# Mutating a nanobody against a bacterial YcfA-like protein

The target is a YcfA-like protein from bacteria, and the binder is a nanobody. Both are numbered sequentially along the chain shown.

Target sequence: MDKRLLRLDSRKVIKILEKEGFKLSRKKGSHFQYVGYVKGQKMRVTVIVNQKRFAPKTLKSMIEQSGLSEREWLELMDE

Starting nanobody, the first baseline: DVQLQASGGGSVQAGGSLRLSCVASQNISDLNLIGWYRQVPGSQRERVALIFKGKPKYAGSVEGRFTISRDNAKNSIYLQMNNLKPEDSAVYYCRATYWGAYWGQGTQVTVSS

Computed backbone of the complex, before any changes:
Amino acid sequence: MDKRLLRLDSRKVIKILEKEGFKLSRKKGSHFQYVGYVKGQKMRVTVIVNQKRFAPKTLKSMIEQSGLSEREWLELMDE
Amino acid sequence: DVQLQASGGGSVQAGGSLRLSCVASQNISDLNLIGWYRQVPGSQRERVALIFKGKPKYAGSVEGRFTISRDNAKNSIYLQMNNLKPEDSAVYYCRATYWGAYWGQGTQVTVSS
Repeated sequence: MDKRLLRLDSRKVIKILEKEGFKLSRKKGSHFQYVGYVKGQKMRVTVIVNQKRFAPKTLKSMIEQSGLSEREWLELMDE
Repeated sequence: DVQLQASGGGSVQAGGSLRLSCVASQNISDLNLIGWYRQVPGSQRERVALIFKGKPKYAGSVEGRFTISRDNAKNSIYLQMNNLKPEDSAVYYCRATYWGAYWGQGTQVTVSS
């Protein structure tokens, strides 16, 4: 996993999802579910808010849930 | 489900100007990110200009020469390209995001020296 992704906090993750057009669909406590469509498929990403950092496994899981590649996440960071 | 129609490409001599237009089928005030990208055959598509949360950003190679803008009343996104260079020759695509990403068809820009 690219080191730049390991530095993401919750605000930056949410901004990446918002840039791709994902929208907040549900809140359950600190768990916010964002919904969007990637390649015609509905994707649901759960973000634990107020996190300064994520474990690498958690970040990888969010990227997988989004249906986007690591490269696409890096591009959205720089936008 | 957002439809984007790009136009305004063409051939121009170096130093000239073109304005690209992109009309959206949906109210552009609802879109999260709007932008222009370009691609030369054999290369990856590159970001040229975008607007996110009302703030424009530009690729360094076009800054000061290109201006992205929007007209909510005409449901349109524009790219004003001034002082064009042969290196700006590419197919230009508009992009918008709304529950995911949508792309317009390309419009060819050709700048001859």

Every structure described here, and every effect on binding, comes from a computer model's prediction and not from a laboratory measurement.

## L33D in CDR1

One would expect the L33D variant, compared with the baseline, to bind the target more weakly. The starting design stays the baseline.

In that design, the binder's Leu33 rests against the target's Lys19. Asp33 loses this and comes only marginally near the target's Glu18. A small, charged side chain probably cannot replace leucine's nonpolar contact. Nearby, the binder's Asn32 also gives up its contact with Gly21 and its hydrogen bond to Lys23, while Arg47 picks up a salt bridge with Glu79.

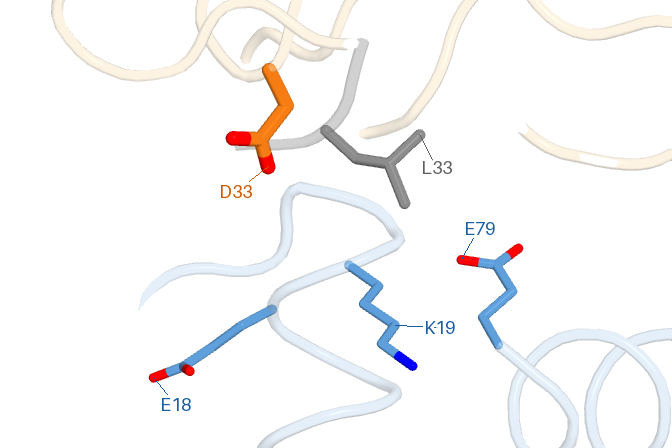
Close-up of L33D, with the old side chain in gray, the new one in orange and the target's Glu18, Lys19 and Glu79 in blue. The close-ups each come from a single predicted structure, whose polar contacts are dashed; the description keeps to bonds found in a majority of the models.

## L50I in CDR2

If the binder takes on L50I, its engagement with the target will likely be enhanced. The mutation is carried forward into the new baseline.

Leu50 touches the target's Glu79, and so does Ile50. The two side chains are close in size and equally nonpolar, so the direct contact doesn't explain the gain. The one listed addition is elsewhere: the binder's Lys57 now makes a hydrogen bond to the backbone of the target's Asp78.

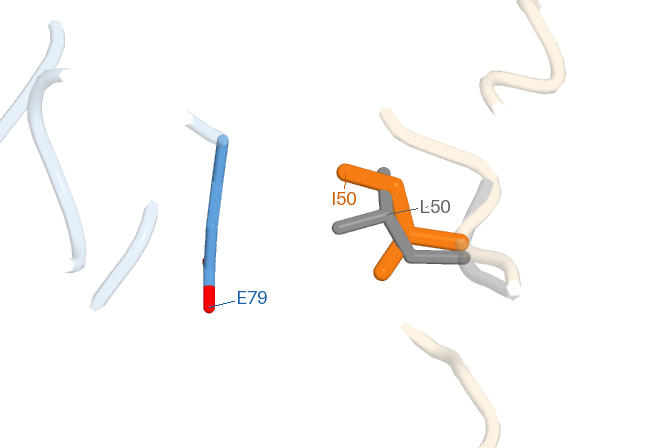
Close-up of L50I beside the target's Glu79.

## K53D in CDR2

Upon K53D, the predicted complex forms far less readily. The baseline is unchanged.

Lys53 makes a salt bridge with the target's Glu18. Aspartate reverses the charge, so an attraction probably becomes a repulsion between two acids. The model can't place this candidate reliably against the target, which leaves no new contacts to interpret.

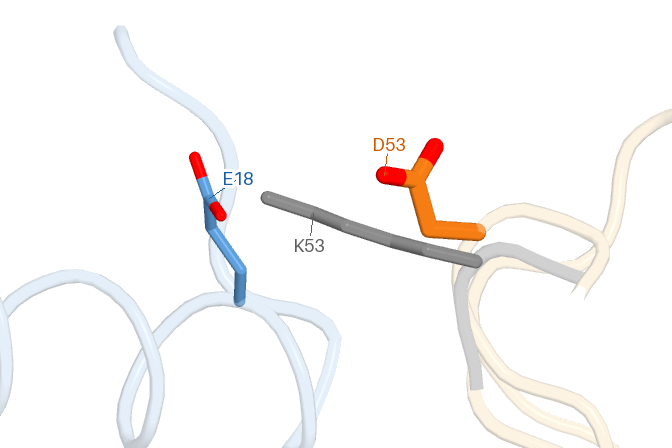
Close-up of K53D facing the target's Glu18.

## G100S in CDR3

Should G100S be made, recognition of the target is predicted to improve. Serine stays in the new baseline, alongside Ile50.

Gly100 has no side chain to offer and meets the target through a backbone-to-backbone hydrogen bond with Glu20. Ser100 instead touches the target's Tyr37, and its side chain hydrogen-bonds to that residue's backbone. The likely benefit is a small side chain where there was none. Elsewhere, the binder's Asn32 gains a hydrogen bond to the backbone of Phe22, while Lys57 loses its bond to Asp78.

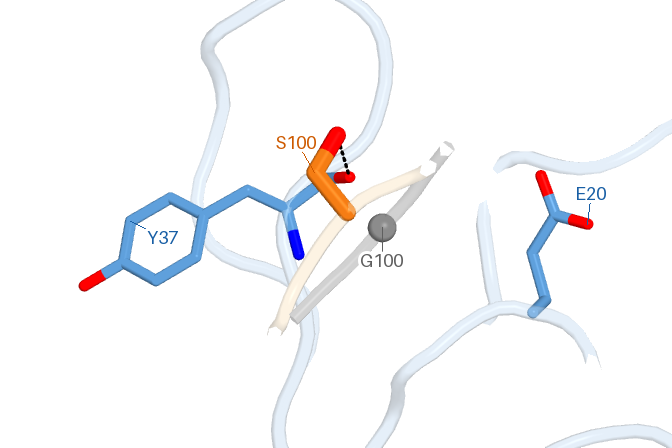
Close-up of G100S, with the target's Glu20 and Tyr37 drawn.

## A101K in CDR3

One would expect the A101K variant, compared with the baseline, to bind the target far more weakly. Alanine is kept.

Ala101 makes only a marginal contact with the target's Glu20. A lysine here brings a positive charge near a negative one, which looks sensible on paper. Yet the model finds no placement it trusts for this candidate, so the contacts can't say what goes wrong.

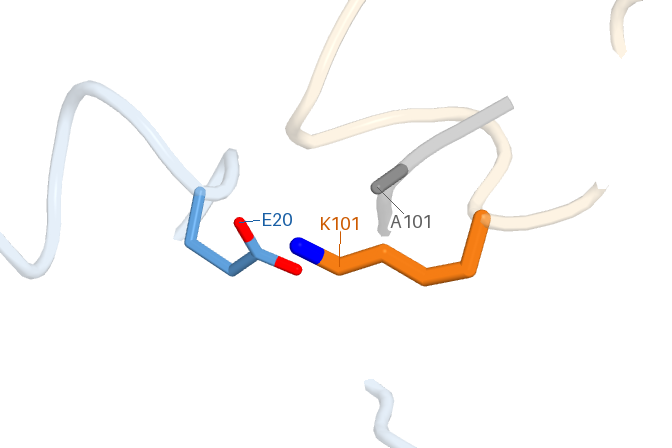
A101K laid onto the earlier design's pose, with the target's Glu20 drawn.

## R95K in CDR3

If the binder takes on R95K, its engagement with the target will likely be enhanced. Lys95 joins the baseline.

Arg95 makes a salt bridge with the target's Glu20. Lys95 keeps that bridge and adds one with Glu79. The positive charge is preserved, and the different size of lysine may let it serve both acids. Two other binder residues also gain: Tyr37 now touches the target's Glu79, and Lys57 hydrogen-bonds to the backbone of that same glutamate.

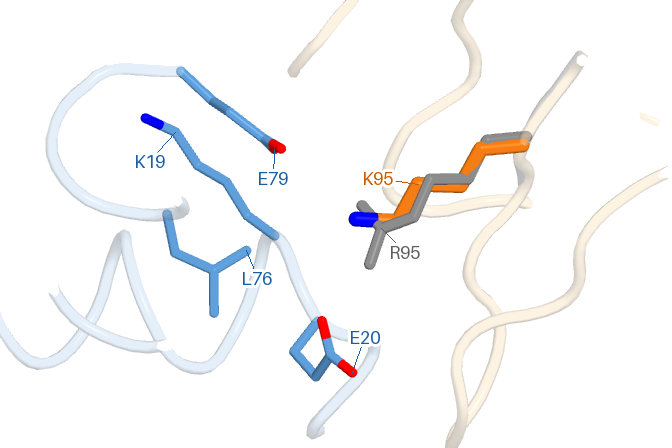
Close-up of R95K, with the target's Lys19, Glu20, Leu76 and Glu79 drawn.

## S100N in CDR3

Upon S100N, the predicted complex forms far less readily. Serine remains in the baseline.

The listed contacts don't explain this. Asn100 still touches the target's Tyr37, and its side chain still hydrogen-bonds to that residue's backbone, just as Ser100 does. Asparagine is larger, so crowding is a possible cause, but that is a guess from size alone.

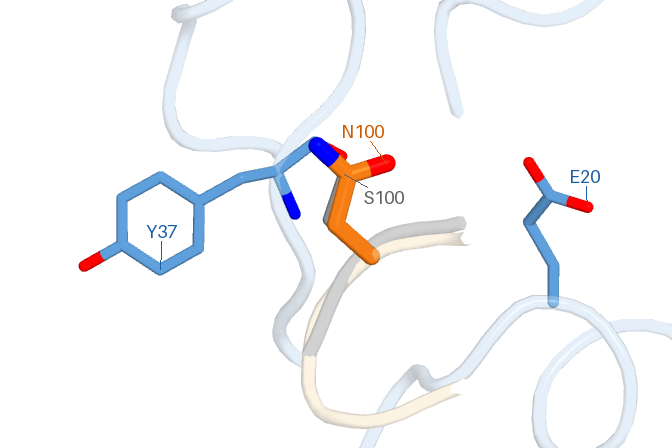
Close-up of S100N, with the target's Glu20 and Tyr37 drawn.

## L33V in CDR1

Should L33V be made, recognition of the target is predicted to deteriorate greatly. Leucine is kept.

Valine is nonpolar like leucine, but smaller. It may be too short to fill the place where Leu33 meets the target's Lys19. The model gives no dependable position for this candidate, so the loss of that contact can't be checked directly.

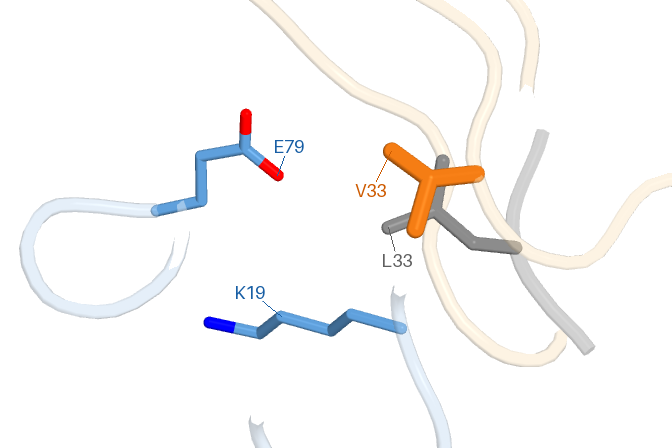
Close-up of L33V, with the target's Lys19 and Glu79 drawn.

## S100A in CDR3

One would expect the S100A variant, compared with the baseline, to bind the target about as tightly. With no predicted advantage, it is not adopted, and Ser100 stays.

Ala100 still touches the target's Tyr37 but can't make serine's side-chain hydrogen bond to that residue's backbone. The binder's Lys95 also loses its salt bridge with Glu79. Since the prediction hardly moves, the serine's hydrogen bond probably matters less than having a small side chain here.

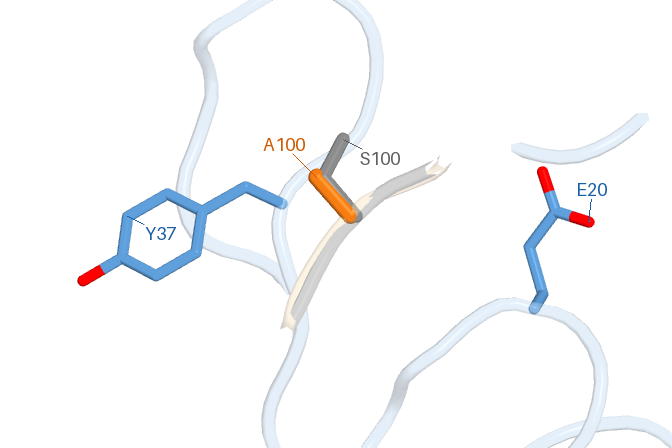
Close-up of S100A, with the target's Glu20 and Tyr37 drawn.

## A101K in CDR3, now beside Lys95

If the binder takes on A101K in the current baseline, its engagement with the target will likely be enhanced. This time Lys101 is carried forward.

Ala101's marginal contact with the target's Glu20 becomes a firm one, with a salt bridge between opposite charges. The binder's Asn32 also gains a contact with Glu18 and a hydrogen bond to the backbone of Gly21. In exchange, Ile50 loses its contact with Glu79, and Lys95 gives up its bridge to Glu20.

The same mutation did badly when residue 95 was arginine, the only difference between the two baselines. The effect of Lys101 therefore seems to depend on its neighbor, though the contacts don't show why.

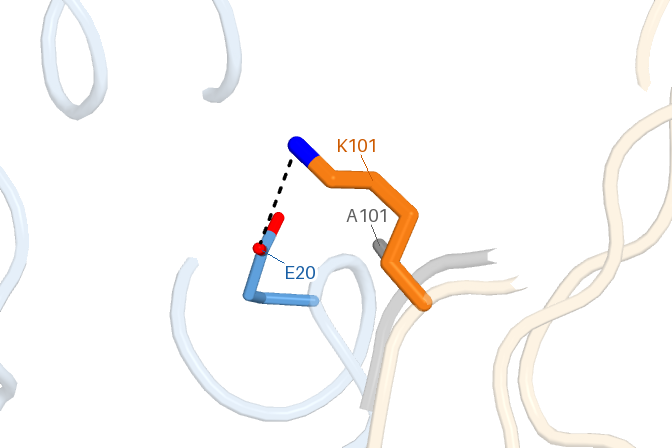
Close-up of A101K in the Lys95 background, with the target's Glu20 drawn.

## L31F and I34L in CDR1

Upon L31F and I34L together, the predicted complex forms more readily. Both mutations enter the baseline.

Neither position has a steady contact with the target, before or after. The only listed gain is next door, where the backbone of the binder's Asp30 now hydrogen-bonds to the target's Lys23. The swaps may act indirectly, through the loop's shape, but the contacts don't establish that. Nor can the benefit be divided between the two.

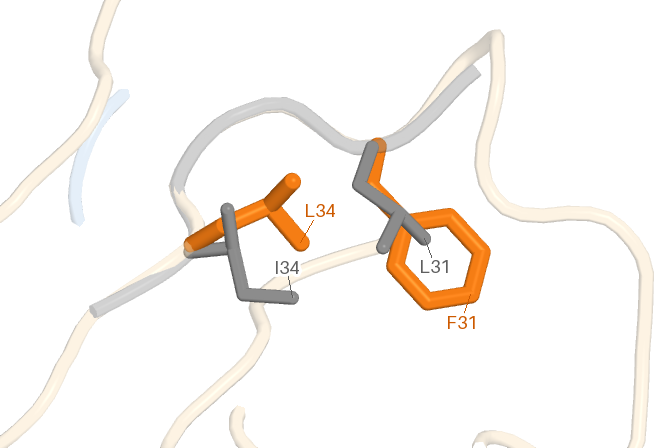
Close-up of L31F and I34L, with no target residue near enough to be drawn.

## L33Y in CDR1 with W99Y in CDR3

Should L33Y and W99Y be made together, recognition of the target is predicted to deteriorate. Neither is adopted.

Tyr33 does more at its own position than Leu33: it still touches the target's Lys19, and it adds a contact and a hydrogen bond with Glu79. Tyr99 keeps all of Trp99's listed contacts. The losses fall on the binder's Asn32, which no longer touches Glu18 or hydrogen-bonds to the backbones of Glu18 and Gly21. The bulkier Tyr33 may disturb its neighbor, but this pair alone can't assign the blame.

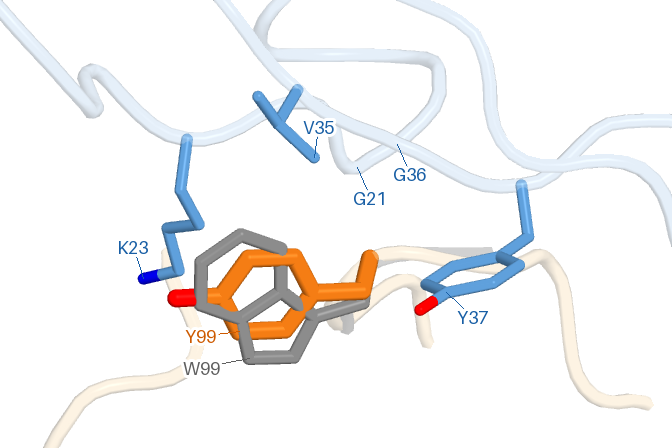
Close-up of the W99Y half of the pair, with the target's Gly21, Lys23, Val35, Gly36 and Tyr37 drawn.

## Y98R in CDR3

One would expect the Y98R variant, compared with the baseline, to bind the target more weakly. Tyrosine stays.

Tyr98 rests against the target's Lys23. Arg98 has only faint contact with Lys23 and Gly21, probably because two positive charges repel each other. The binder's Lys101 gains a salt bridge with Glu72, but the prediction still falls.

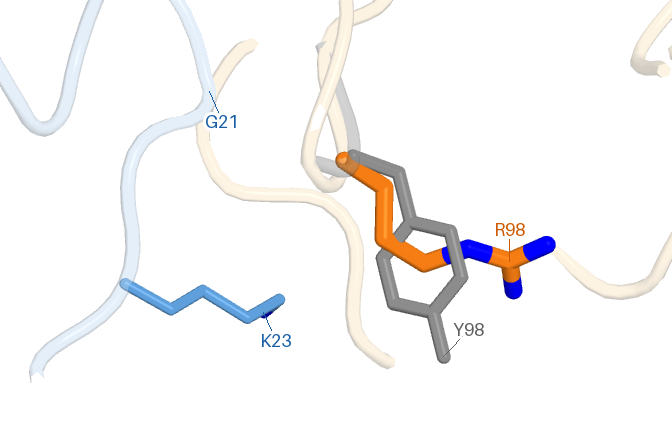
Close-up of Y98R, with the target's Gly21 and Lys23 drawn.

## K95N in CDR3

If the binder takes on K95N, its engagement with the target will likely be impaired. Lys95 is retained.

In the current baseline, Lys95 makes a salt bridge with the target's Glu79. Asparagine is polar but uncharged, so it can't form that bridge, and Asn95 has no steady contact with the target at all. Loss of the charge is the likely reason.

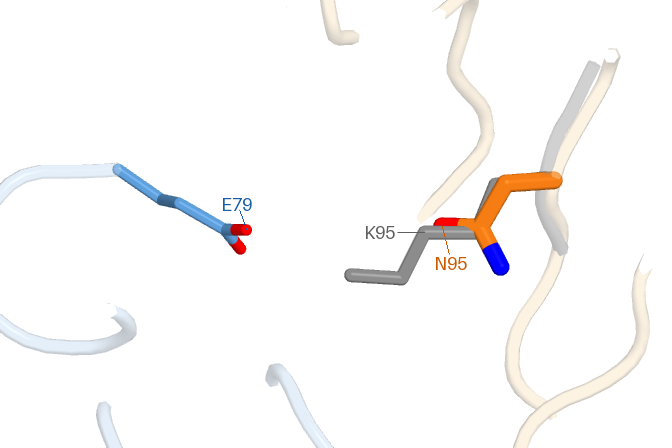
Close-up of K95N, with the target's Glu79 drawn.

## N32Y and L33Q in CDR1

Upon N32Y and L33Q together, the predicted complex forms far less readily. The baseline keeps both original residues.

Asn32 is busy: its side chain hydrogen-bonds to Lys23 and to the backbones of Glu18, Gly21 and Phe22, and it touches Glu18 and Gly21. Leu33 beside it rests against Lys19. The model can't settle on a position for the double mutant. Putting a large side chain at 32 and a polar one at 33 probably disrupts this patch, but the shares are unknown.

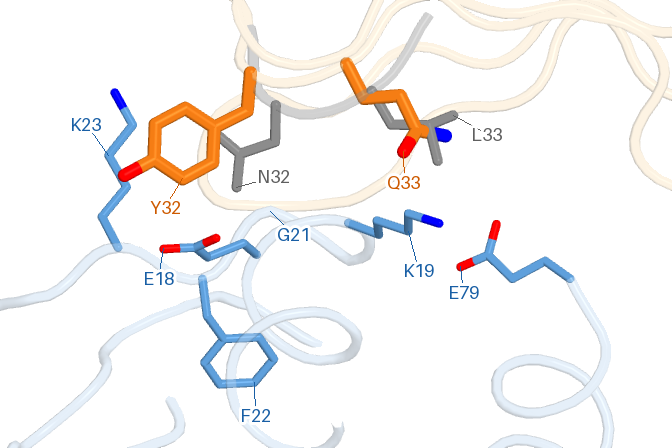
Close-up of N32Y and L33Q, with the target's Glu18, Lys19, Gly21, Phe22, Lys23 and Glu79 drawn.

## K53R in CDR2 with T97I in CDR3

Should K53R and T97I be made together, recognition of the target is predicted to deteriorate greatly. Both are dropped.

Arg53 keeps the salt bridge with the target's Glu18 but now lies against Lys15, a like charge. Ile97 still touches Lys19, but it loses Thr97's contact with Glu20 and its side-chain hydrogen bond to the backbone of Lys19, which a nonpolar side chain can't make. Elsewhere, Asn32, Leu33 and Lys57 each lose a contact. Either mutation could be responsible.

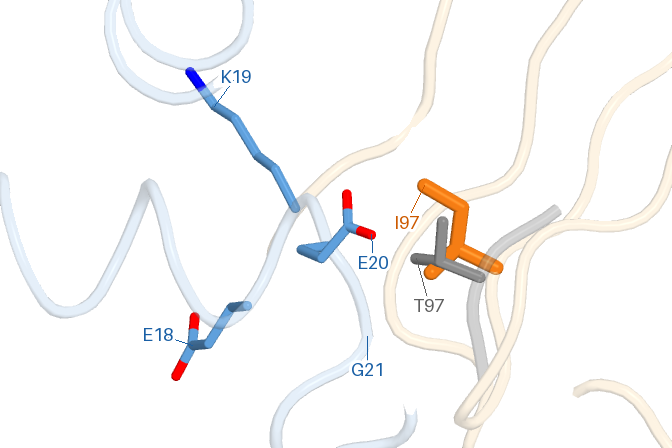
Close-up of the T97I half of the pair, with the target's Glu18, Lys19, Glu20 and Gly21 drawn.

## N32Y in CDR1, on its own

One would expect the N32Y variant, compared with the baseline, to bind the target far more weakly. Asparagine is kept.

Tyr32 touches the target's Glu18 and Lys23 but makes none of Asn32's hydrogen bonds. Its larger, more aromatic side chain is probably a poor substitute for a compact polar one. New salt bridges from Lys95 to Glu20 and from Lys101 to Glu72 don't rescue the prediction. N32Y is thus enough to cause a large predicted loss without L33Q.

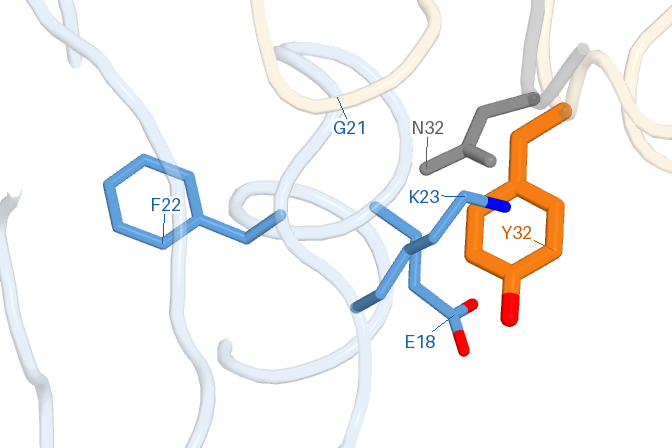
Close-up of N32Y, with the target's Glu18, Gly21, Phe22 and Lys23 drawn.

## W99Y in CDR3, on its own

If the binder takes on W99Y, its engagement with the target will likely be preserved. Tryptophan stays, as the swap offers no predicted gain.

Tyr99 keeps the backbone-to-backbone hydrogen bonds with the target's Gly21 and Tyr37, and still touches Lys23 and Tyr37. Only the contact with Val35 goes. Both side chains are aromatic, which probably explains the tolerance. It also hints that L33Y did more of the harm in the earlier pair.

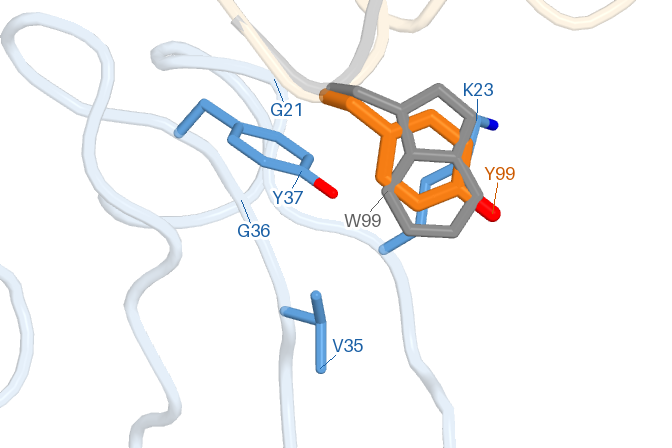
Close-up of W99Y, with the target's Gly21, Lys23, Val35, Gly36 and Tyr37 drawn.

## W99D and S100G in CDR3

Upon W99D and S100G together, the predicted complex forms far less readily. The baseline holds.

Trp99 touches Lys23, Val35 and Tyr37, while Ser100 touches Tyr37 and hydrogen-bonds to its backbone. The model has no reliable placement for the double mutant. Aspartate can't supply tryptophan's broad nonpolar surface, which is a likely cause, but the pair doesn't separate it from the loss of serine.

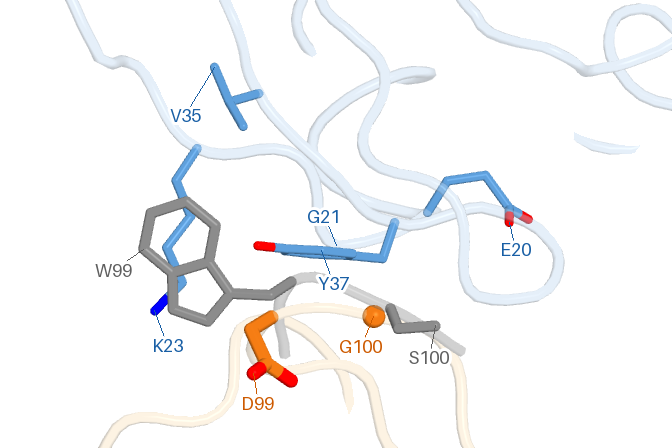
Close-up of W99D and S100G, with the target's Glu20, Gly21, Lys23, Val35 and Tyr37 drawn.

## The final design

The best design carries L31F, I34L, L50I, R95K, G100S and A101K, and is predicted to bind far more tightly than the starting nanobody.

Final nanobody sequence: DVQLQASGGGSVQAGGSLRLSCVASQNISDFNLLGWYRQVPGSQRERVAIIFKGKPKYAGSVEGRFTISRDNAKNSIYLQMNNLKPEDSAVYYCKATYWSKYWGQGTQVTVSS

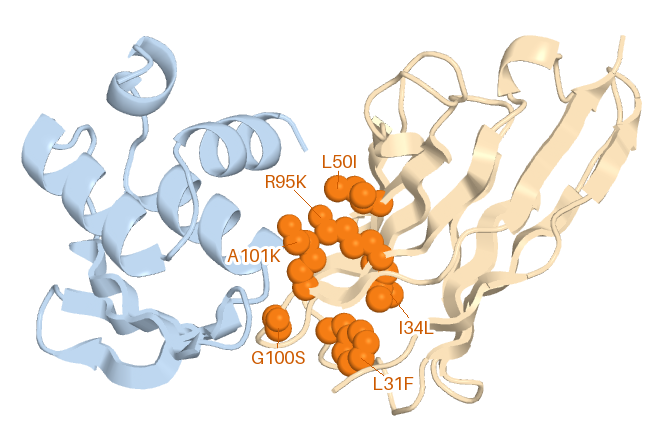
The whole final complex, with the target in pale blue, the binder in pale orange and the side chains that differ from the start as orange spheres.

## What this target wants from a binder

The target presents a row of acids, Glu18, Glu20 and Glu79, and the predictions favor meeting them with positive charge. Lysine suits position 53, opposite Glu18: aspartate there is predicted to be very harmful, and arginine is unproven, having been tried only with T97I. Lysine is also favored at 95, over both arginine and asparagine. At 101 it helps beside Lys95 but not beside Arg95, so these two positions are best chosen together.

Positive charge is not welcome everywhere. Near the target's Lys23, the predictions favor aromatic side chains: tyrosine over arginine at 98, and tryptophan or tyrosine at 99. Aspartate at 99 looks risky, though it was tried only alongside S100G.

In CDR1, the predictions favor a compact polar asparagine at 32, where it hydrogen-bonds along the stretch from Glu18 to Lys23, and disfavor tyrosine. At 33 they favor leucine, next to Lys19. Aspartate and valine both fare worse alone, and tyrosine and glutamine appear only in pairs that lose.

At 100, against the target's Tyr37, a small side chain is favored: serine improves on glycine, alanine does about as well as serine, and asparagine is much worse. Threonine at 97 has useful contacts with Lys19 and Glu20, but its replacement by isoleucine was never tested alone.

Isoleucine at 50 and the pair Phe31 and Leu34 are also favored, for reasons the contacts don't reveal. Overall, the predictions favor lysines facing the acids, aromatics by Lys23 and small or compact residues where the fit is close, and they warn against acids at 33 and 53 and extra bulk at 32 and 100.